Mutating a minibinder against nucleoside 2-deoxyribosyltransferase

The target is a bacterial nucleoside 2-deoxyribosyltransferase, an enzyme that moves deoxyribose between nucleobases. Its sequence is: MQKIYLAGPDVFEPDAIRVGEKLKQLVAEYGFCGLFPLDNVISTQGSPQAIARAIRAANINLIQSADIVMANLNPFRGIEPDSGTVFEVGFATALGKEVYCYAADCREMITRIREKQRLDATATRCQDGKIIEDFKLSHNLMMIDQVVAVDAASCLAYIKKQHQTD

The site is a patch of loops and helices in its N-terminal third, addressed by an 87-residue minibinder that starts as: VPDYFIIRNIAMLVDDFAFKRRERRRRGLGGDEAEEALRREHVEYIKELARKGKLSGKTVLEELKKIFEDQPELLKYAREFAKAIDQ

The two are predicted to dock like this:
């Protein structure tokens, strides 16, 4: 049974453990085994930094044991995806894992930025004056071809279809 | 020693209760029945998490006091929810 590491800002929901259980259940319905970061048991002892190091190590171990990474790239604390999730996508890519991402709003990045920052429809710069890249991609070019669906269920359906033809 | 993720999720639910209560009152949607329904929902989930982690209300409160050290409103709710765990 193929293992899927479930990356995303889902871990920051007030009900994150329940969110993770539901997500793993959905993953199981598609015939995969979900690995969710909150499944790890991490001691409350130690400094905040020691706890963070233990969590990071546990997440790295889960990714290394996984066959697939499925990543939630919905905006977190702004326009961009969660930086921890993007790190995990890049790490998994470097390890040669299959990586599949989803985001509810897959319109071109410049469209999403213009809307979020309430910019003119012809704007080529963010509010801070920095240039907006326009590669006709939904997300940063480092994740090109990895964003394949609008939600987890659609992403799992895509993954299952890819595995049926292999 | 308690599981960090369980304690963190309980703490976030206490904070979420406080946030939603303030937001509903600000919008004029507060009321005894509505606030009791909100409280009951959060209590039930916090009790579920405590059972999953095999945690007593005392242990949960000890951990929440560390997290909410400088936040008296959250400590008030933490005491209420921790008491409910043992009931």
């Amino acid at each position: 049974m193929q293992k899927i590491y479930l990356a995303g800002p889902d871990v920051f929901e007030p009900d994150a453990i329940r969110v993770g259980e539901k997500l793993k259940q959905l993953v199981a319905e598609y015939g995969f085994c979900g690995l969710f970061p909150l499944d790890n048991v991490i001691s409350t002892q130690g400094s905040p930094q020691a706890i963070a190091r233990a969590i990071r190590a546990a997440n790295i171990n889960l990714i290394q044991s996984a066959d697939i990474v499925m990543a939630n790239l919905n905006p977190f604390r702004g326009i961009e995806p969660d930086s921890g999730t993007v790190f995990e996508v890049g790490f998994a890519t470097a390890l040669g894992k299959e990586v599949y991402c989803y985001a509810a709003d897959c319109r071109e990045m410049i469209t999403r930025i213009r809307e979020k920052q309430r910019l003119d429809a012809t704007a080529t710069r963010c509010q801070d004056g920095k240039i907006i890249e326009d590669f006709k991609l939904s997300h940063n070019l480092m994740m090109i071809d990895q964003v394949v669906a609008v939600d987890a269920a659609s992403c799992l359906a895509y993954i299952k279809k890819q595995h049926q033809t292999d | 020693v308690p599981d960090y993720f369980i304690i963190r999720n309980i703490a976030m639910l206490v904070d979420d209760f406080a946030f939603k209560r303030r937001e509903r009152r600000r919008r004029g949607l507060g009321g005894d029945e509505a606030e009791e329904a909100l409280r009951r929902e959060h209590v039930e989930y916090i009790k579920e998490l405590a059972r999953k982690g095999k945690l007593s209300g005392k242990t949960v409160l000890e951990e929440l006091k560390k997290i909410f050290e400088d936040q008296p409103e959250l400590l008030k709710y933490a005491r209420e929810f921790a008491k409910a765990i043992d009931q």

The binder's opening residues run along target V41 to Q45, while its first two helices face target P14 to E21. All structures and binding outcomes here are computed predictions, and none comes from an experiment.

Binder M12, in the first helix, rests against target F12 and P14. Can you tell whether M to N at position 12 damages the interface? No, it is predicted to benefit binding, and this mutant becomes the current lead. Asparagine keeps only the P14 contact, so a compact polar group may suit this spot.

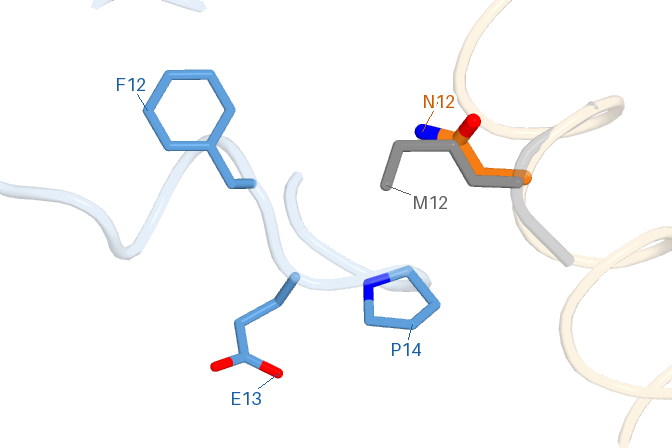
M to N at position 12 near target F12, E13 and P14, with the old side chain gray, the new one orange and target residues blue. Dashes in these pictures mark polar contacts in a single prediction; a bond that most other predictions lack is treated as absent in the text.

Binder L13 leans on target D15. True or false: L to V at position 13 strengthens predicted binding? False; it weakens. Valine only grazes target P14 and is probably too short to replace leucine's contact.

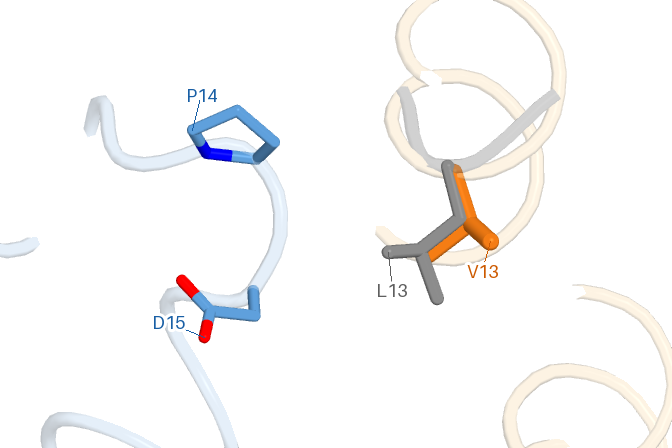
L to V at position 13, beside target P14 and D15.

Binder I6 just brushes target I17. Is modelled binding better after I to D at position 6, or not? It is far worse. Aspartate still brushes I17, but binder N12 loses target P14. A charge here may disturb the first helix's packing.

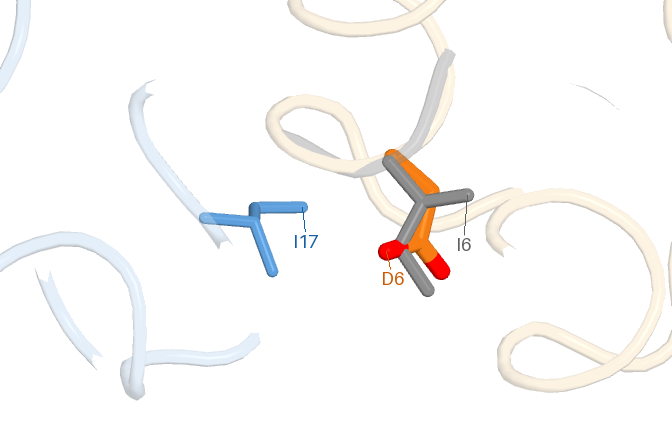
I to D at position 6, beside target I17.

Binder Y45, in the second helix, lies against target R18. If the current lead acquires Y to D at position 45, which way does predicted binding move? Sharply downward. The binder can no longer be placed reliably, perhaps because nearby target D15 repels the new acid.

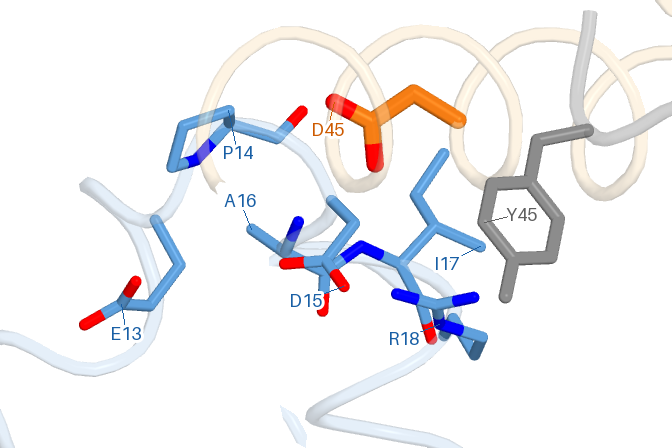
Y to D at position 45, overlaid on the earlier pose near target D15 and R18.

Binder F5 contacts target L38, N40, I42 and I55. Would you say F to N at position 5 harms the interface? No, binding is predicted to improve, and the mutation is kept. Asparagine still touches L38 and hydrogen-bonds to the N40 backbone, which may outweigh the lost hydrophobic contact.

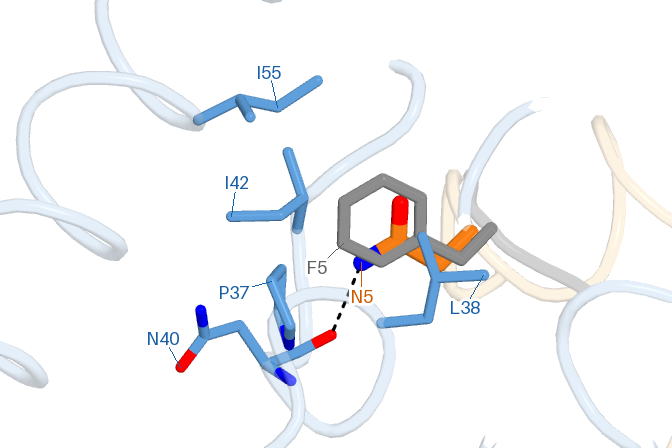
F to N at position 5, among target L38, N40, I42 and I55.

Binder E63, in the third helix, meets target T44. True or false: E to Q at position 63 tightens computed binding? False; it is essentially unchanged, so the current lead stays. Glutamine only skims T44, suggesting that neither the charge nor the closer contact matters much.

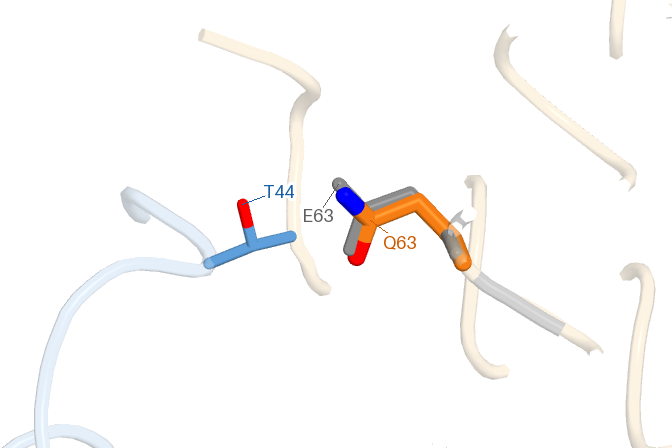
E to Q at position 63, beside target T44.

Binder E44, in the second helix, has no lasting target contact. Does E to D at position 44 improve predicted binding, or not? It stays about level, and glutamate remains. The shorter acid does not engage the target either.

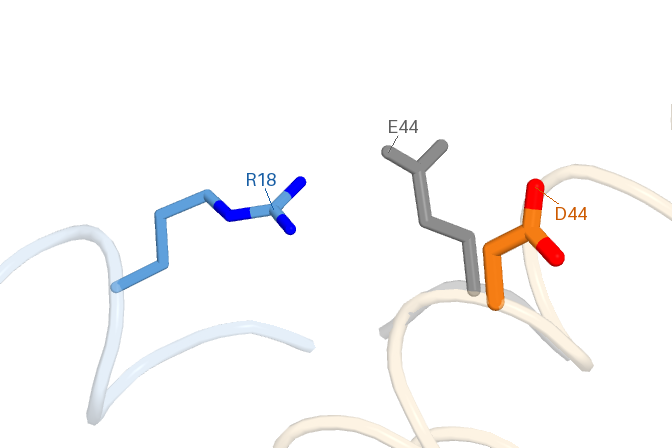
E to D at position 44, with target R18.

Binder L49, further along that helix, sits on target I17. Suppose the current lead takes L to F at position 49: where does modelled binding go? Downward. The ring touches target R18 as well as I17, but may fit poorly beside polar groups.

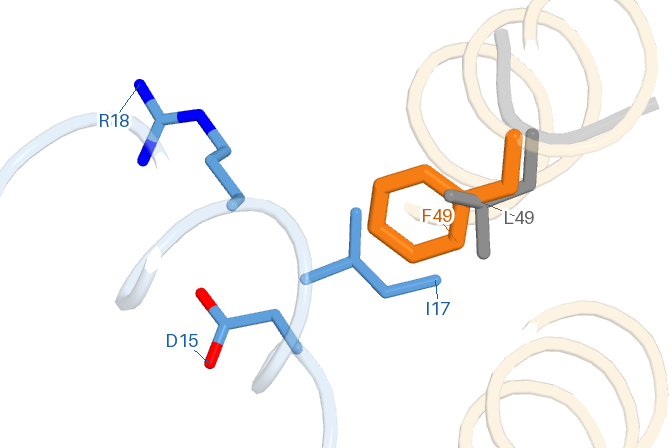
L to F at position 49, near target D15, I17 and R18.

Binder N9, in the first helix, also touches target I17. Can you judge whether N to T at position 9 damages the interface? Yes, binding is expected to suffer. Threonine keeps that contact, but may match the nearby target backbone less well than an amide does.

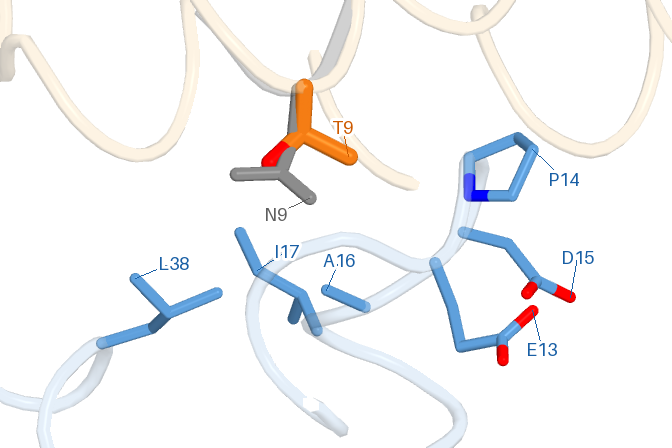
N to T at position 9, facing target E13 through I17 and L38.

Binder K47, in the second helix, makes no persistent contact with the target. True or false: K to R at position 47 strengthens predicted binding? False; it hardly moves, and lysine stays. Arginine preserves the charge and likewise finds no steady partner.

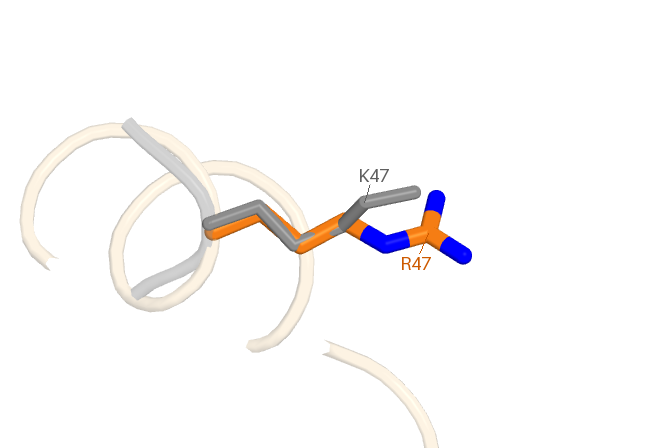
K to R at position 47, with no target residue close enough to draw.

Return to binder N9, against target I17. Is computed binding better after N to I at position 9, or not? It is worse. Isoleucine touches target I17 and L38, binder Y45 rearranges its hydrogen bonds, and binder L13 loses target D15. Extra hydrophobic contact seems a poor substitute for the amide.

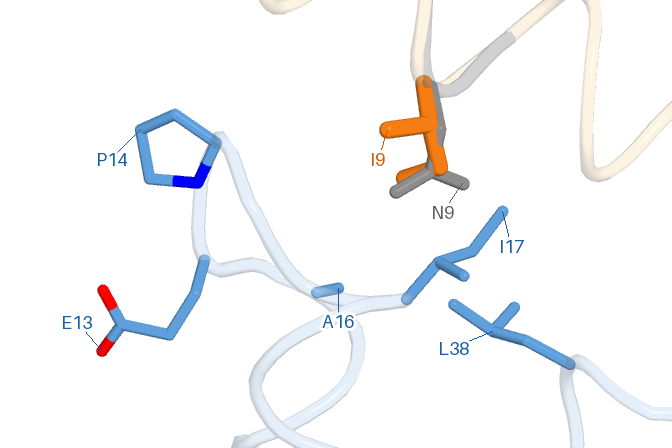
N to I at position 9, near target A16, I17 and L38.

Binder N12 rests on target P14. If the current lead gains N to I at position 12, which way does predicted binding head? Steeply downward. Isoleucine still meets P14, but binder L13 and D16 lose target D15 and P14, respectively. Its branched shape may unseat this part of the helix.

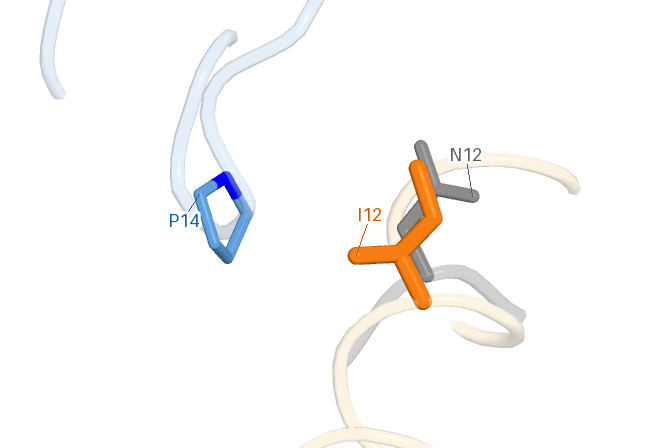
N to I at position 12, beside target P14.

Binder I7, in the first helix, grazes target T44. Would you expect I to H at position 7 to hurt the interface? Yes, predicted binding suffers. Histidine also grazes T44, while binder P2 settles against T44 and binder V1 loses target Q45. These small shifts do not clearly explain the decline.

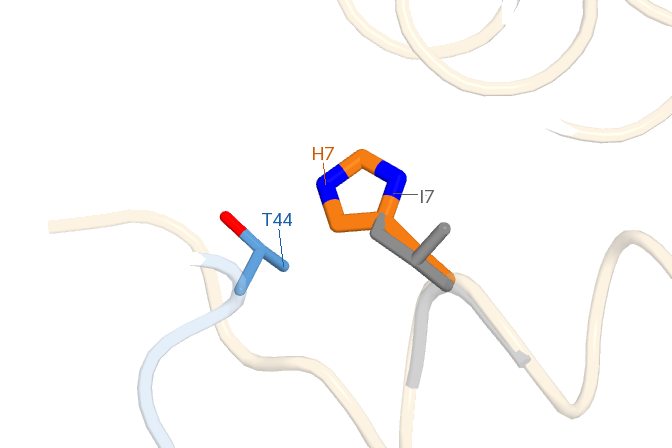
I to H at position 7, beside target T44.

Consider binder N9 on target I17 again. True or false: N to M at position 9 strengthens modelled binding? False; it gets much weaker. Methionine spans target D15, A16 and I17, but binder L13 loses D15, and binder Y45's hydrogen bond moves to the backbone of target R18. The longer side chain may crowd the site.

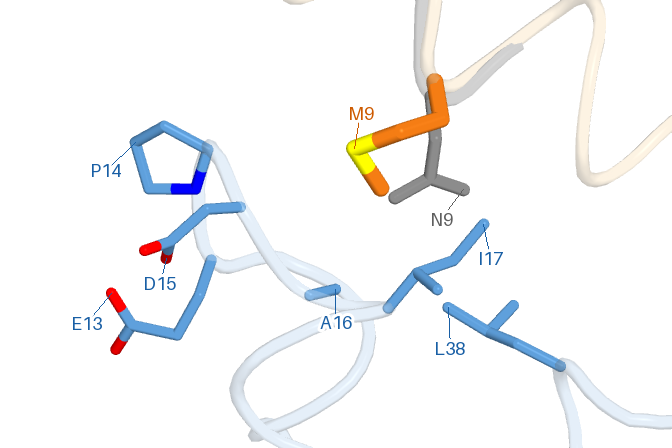
N to M at position 9, near target D15, A16 and I17.

Binder L49 still lies against target I17. Is predicted binding better after L to Y at position 49, or not? It is about the same, so leucine stays. Tyrosine touches target I17 and R18 and hydrogen-bonds to the backbone of target D15 and R18, while binder K52 nears the like-charged target K24. The hydroxyl may repay the cost of a ring.

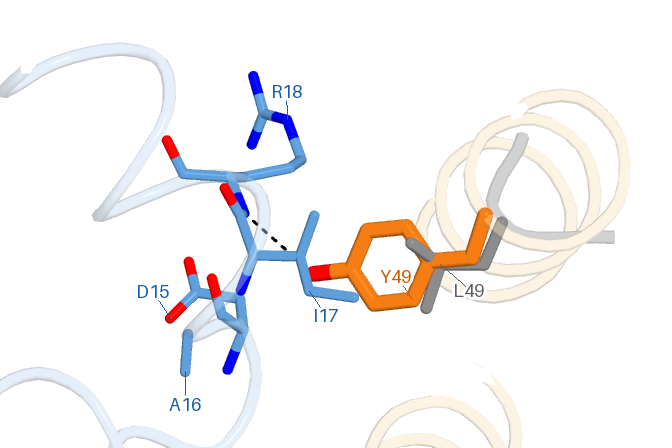
L to Y at position 49, alongside target D15 through R18.

Binder Y45 touches and hydrogen-bonds to target R18. Imagine the current lead with Y to R at position 45: which way does computed binding move? Upward, and the mutation is carried forward. Arginine forms a salt bridge with target D15, and binder N9 gains a hydrogen bond to D15 too. Together these apparently outweigh repulsion from target R18.

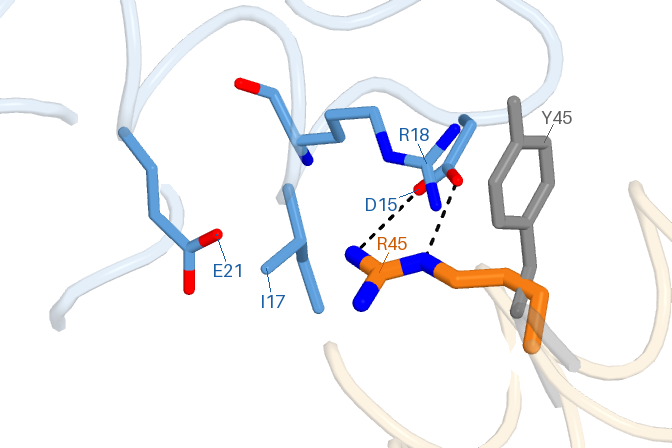
Y to R at position 45, near target D15, I17, R18 and E21.

Binder D3, in the opening loop, touches target V41 and hydrogen-bonds to the backbone of target I42. Can you tell whether D to L at position 3 damages the interface? Yes, predicted binding suffers badly. No dependable bound arrangement emerges, plausibly because leucine's side chain cannot make that bond.

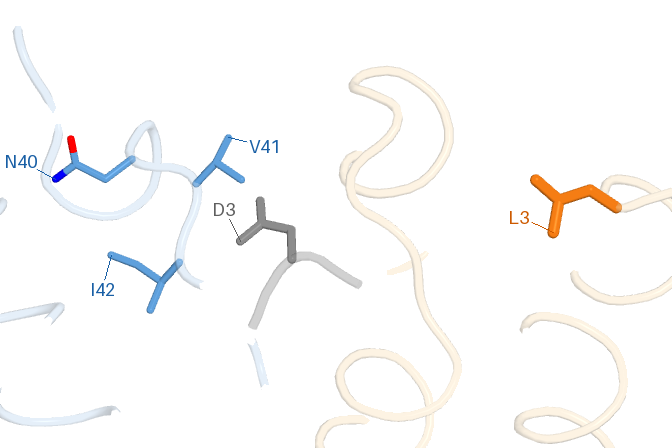
D to L at position 3, overlaid on the earlier pose near target N40, V41 and I42.

Binder N5 touches target L38 and bonds to the backbone of target N40. True or false: N to F at position 5 strengthens predicted binding? False; it becomes far weaker, and the binder's placement is uncertain. This reversal supports the idea that the backbone hydrogen bond matters more than hydrophobic bulk.

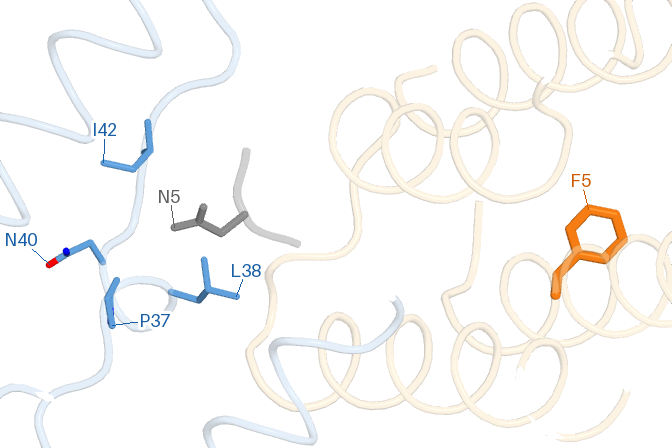
N to F at position 5, overlaid on the earlier pose near target L38, N40 and I42.

The best design combines M to N at position 12, F to N at position 5 and Y to R at position 45. It has a confidently modelled interface and is predicted to bind far better than the start. Its sequence is: VPDYNIIRNIANLVDDFAFKRRERRRRGLGGDEAEEALRREHVERIKELARKGKLSGKTVLEELKKIFEDQPELLKYAREFAKAIDQ

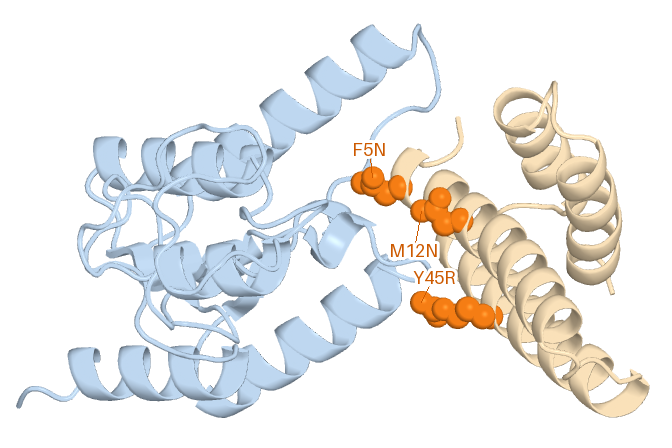
The final complex, with the target pale blue, the binder pale orange and side chains changed from the start as orange spheres.

The predictions favor a binder that meets this target's loops with well-placed polar groups. Along target N40 to T44, that means aspartate at binder position 3 and asparagine at 5, both bonding to backbone. Binder P2 and Y4, never mutated here, add backbone hydrogen bonds, and Y4 covers target I42, I51 and I55. Around target P14 to R18, the predictions favor asparagine at binder positions 9 and 12, leucine at 13, arginine at 45 to pair with target D15, and leucine or tyrosine at 49.

They disfavor the hydrophobic replacements tried at binder positions 3, 5, 9 and 12, aspartate at 6 or 45, histidine at 7, threonine at 9, valine at 13 and phenylalanine at 49. Conservative mutations at 44, 47 and 63 make little predicted difference.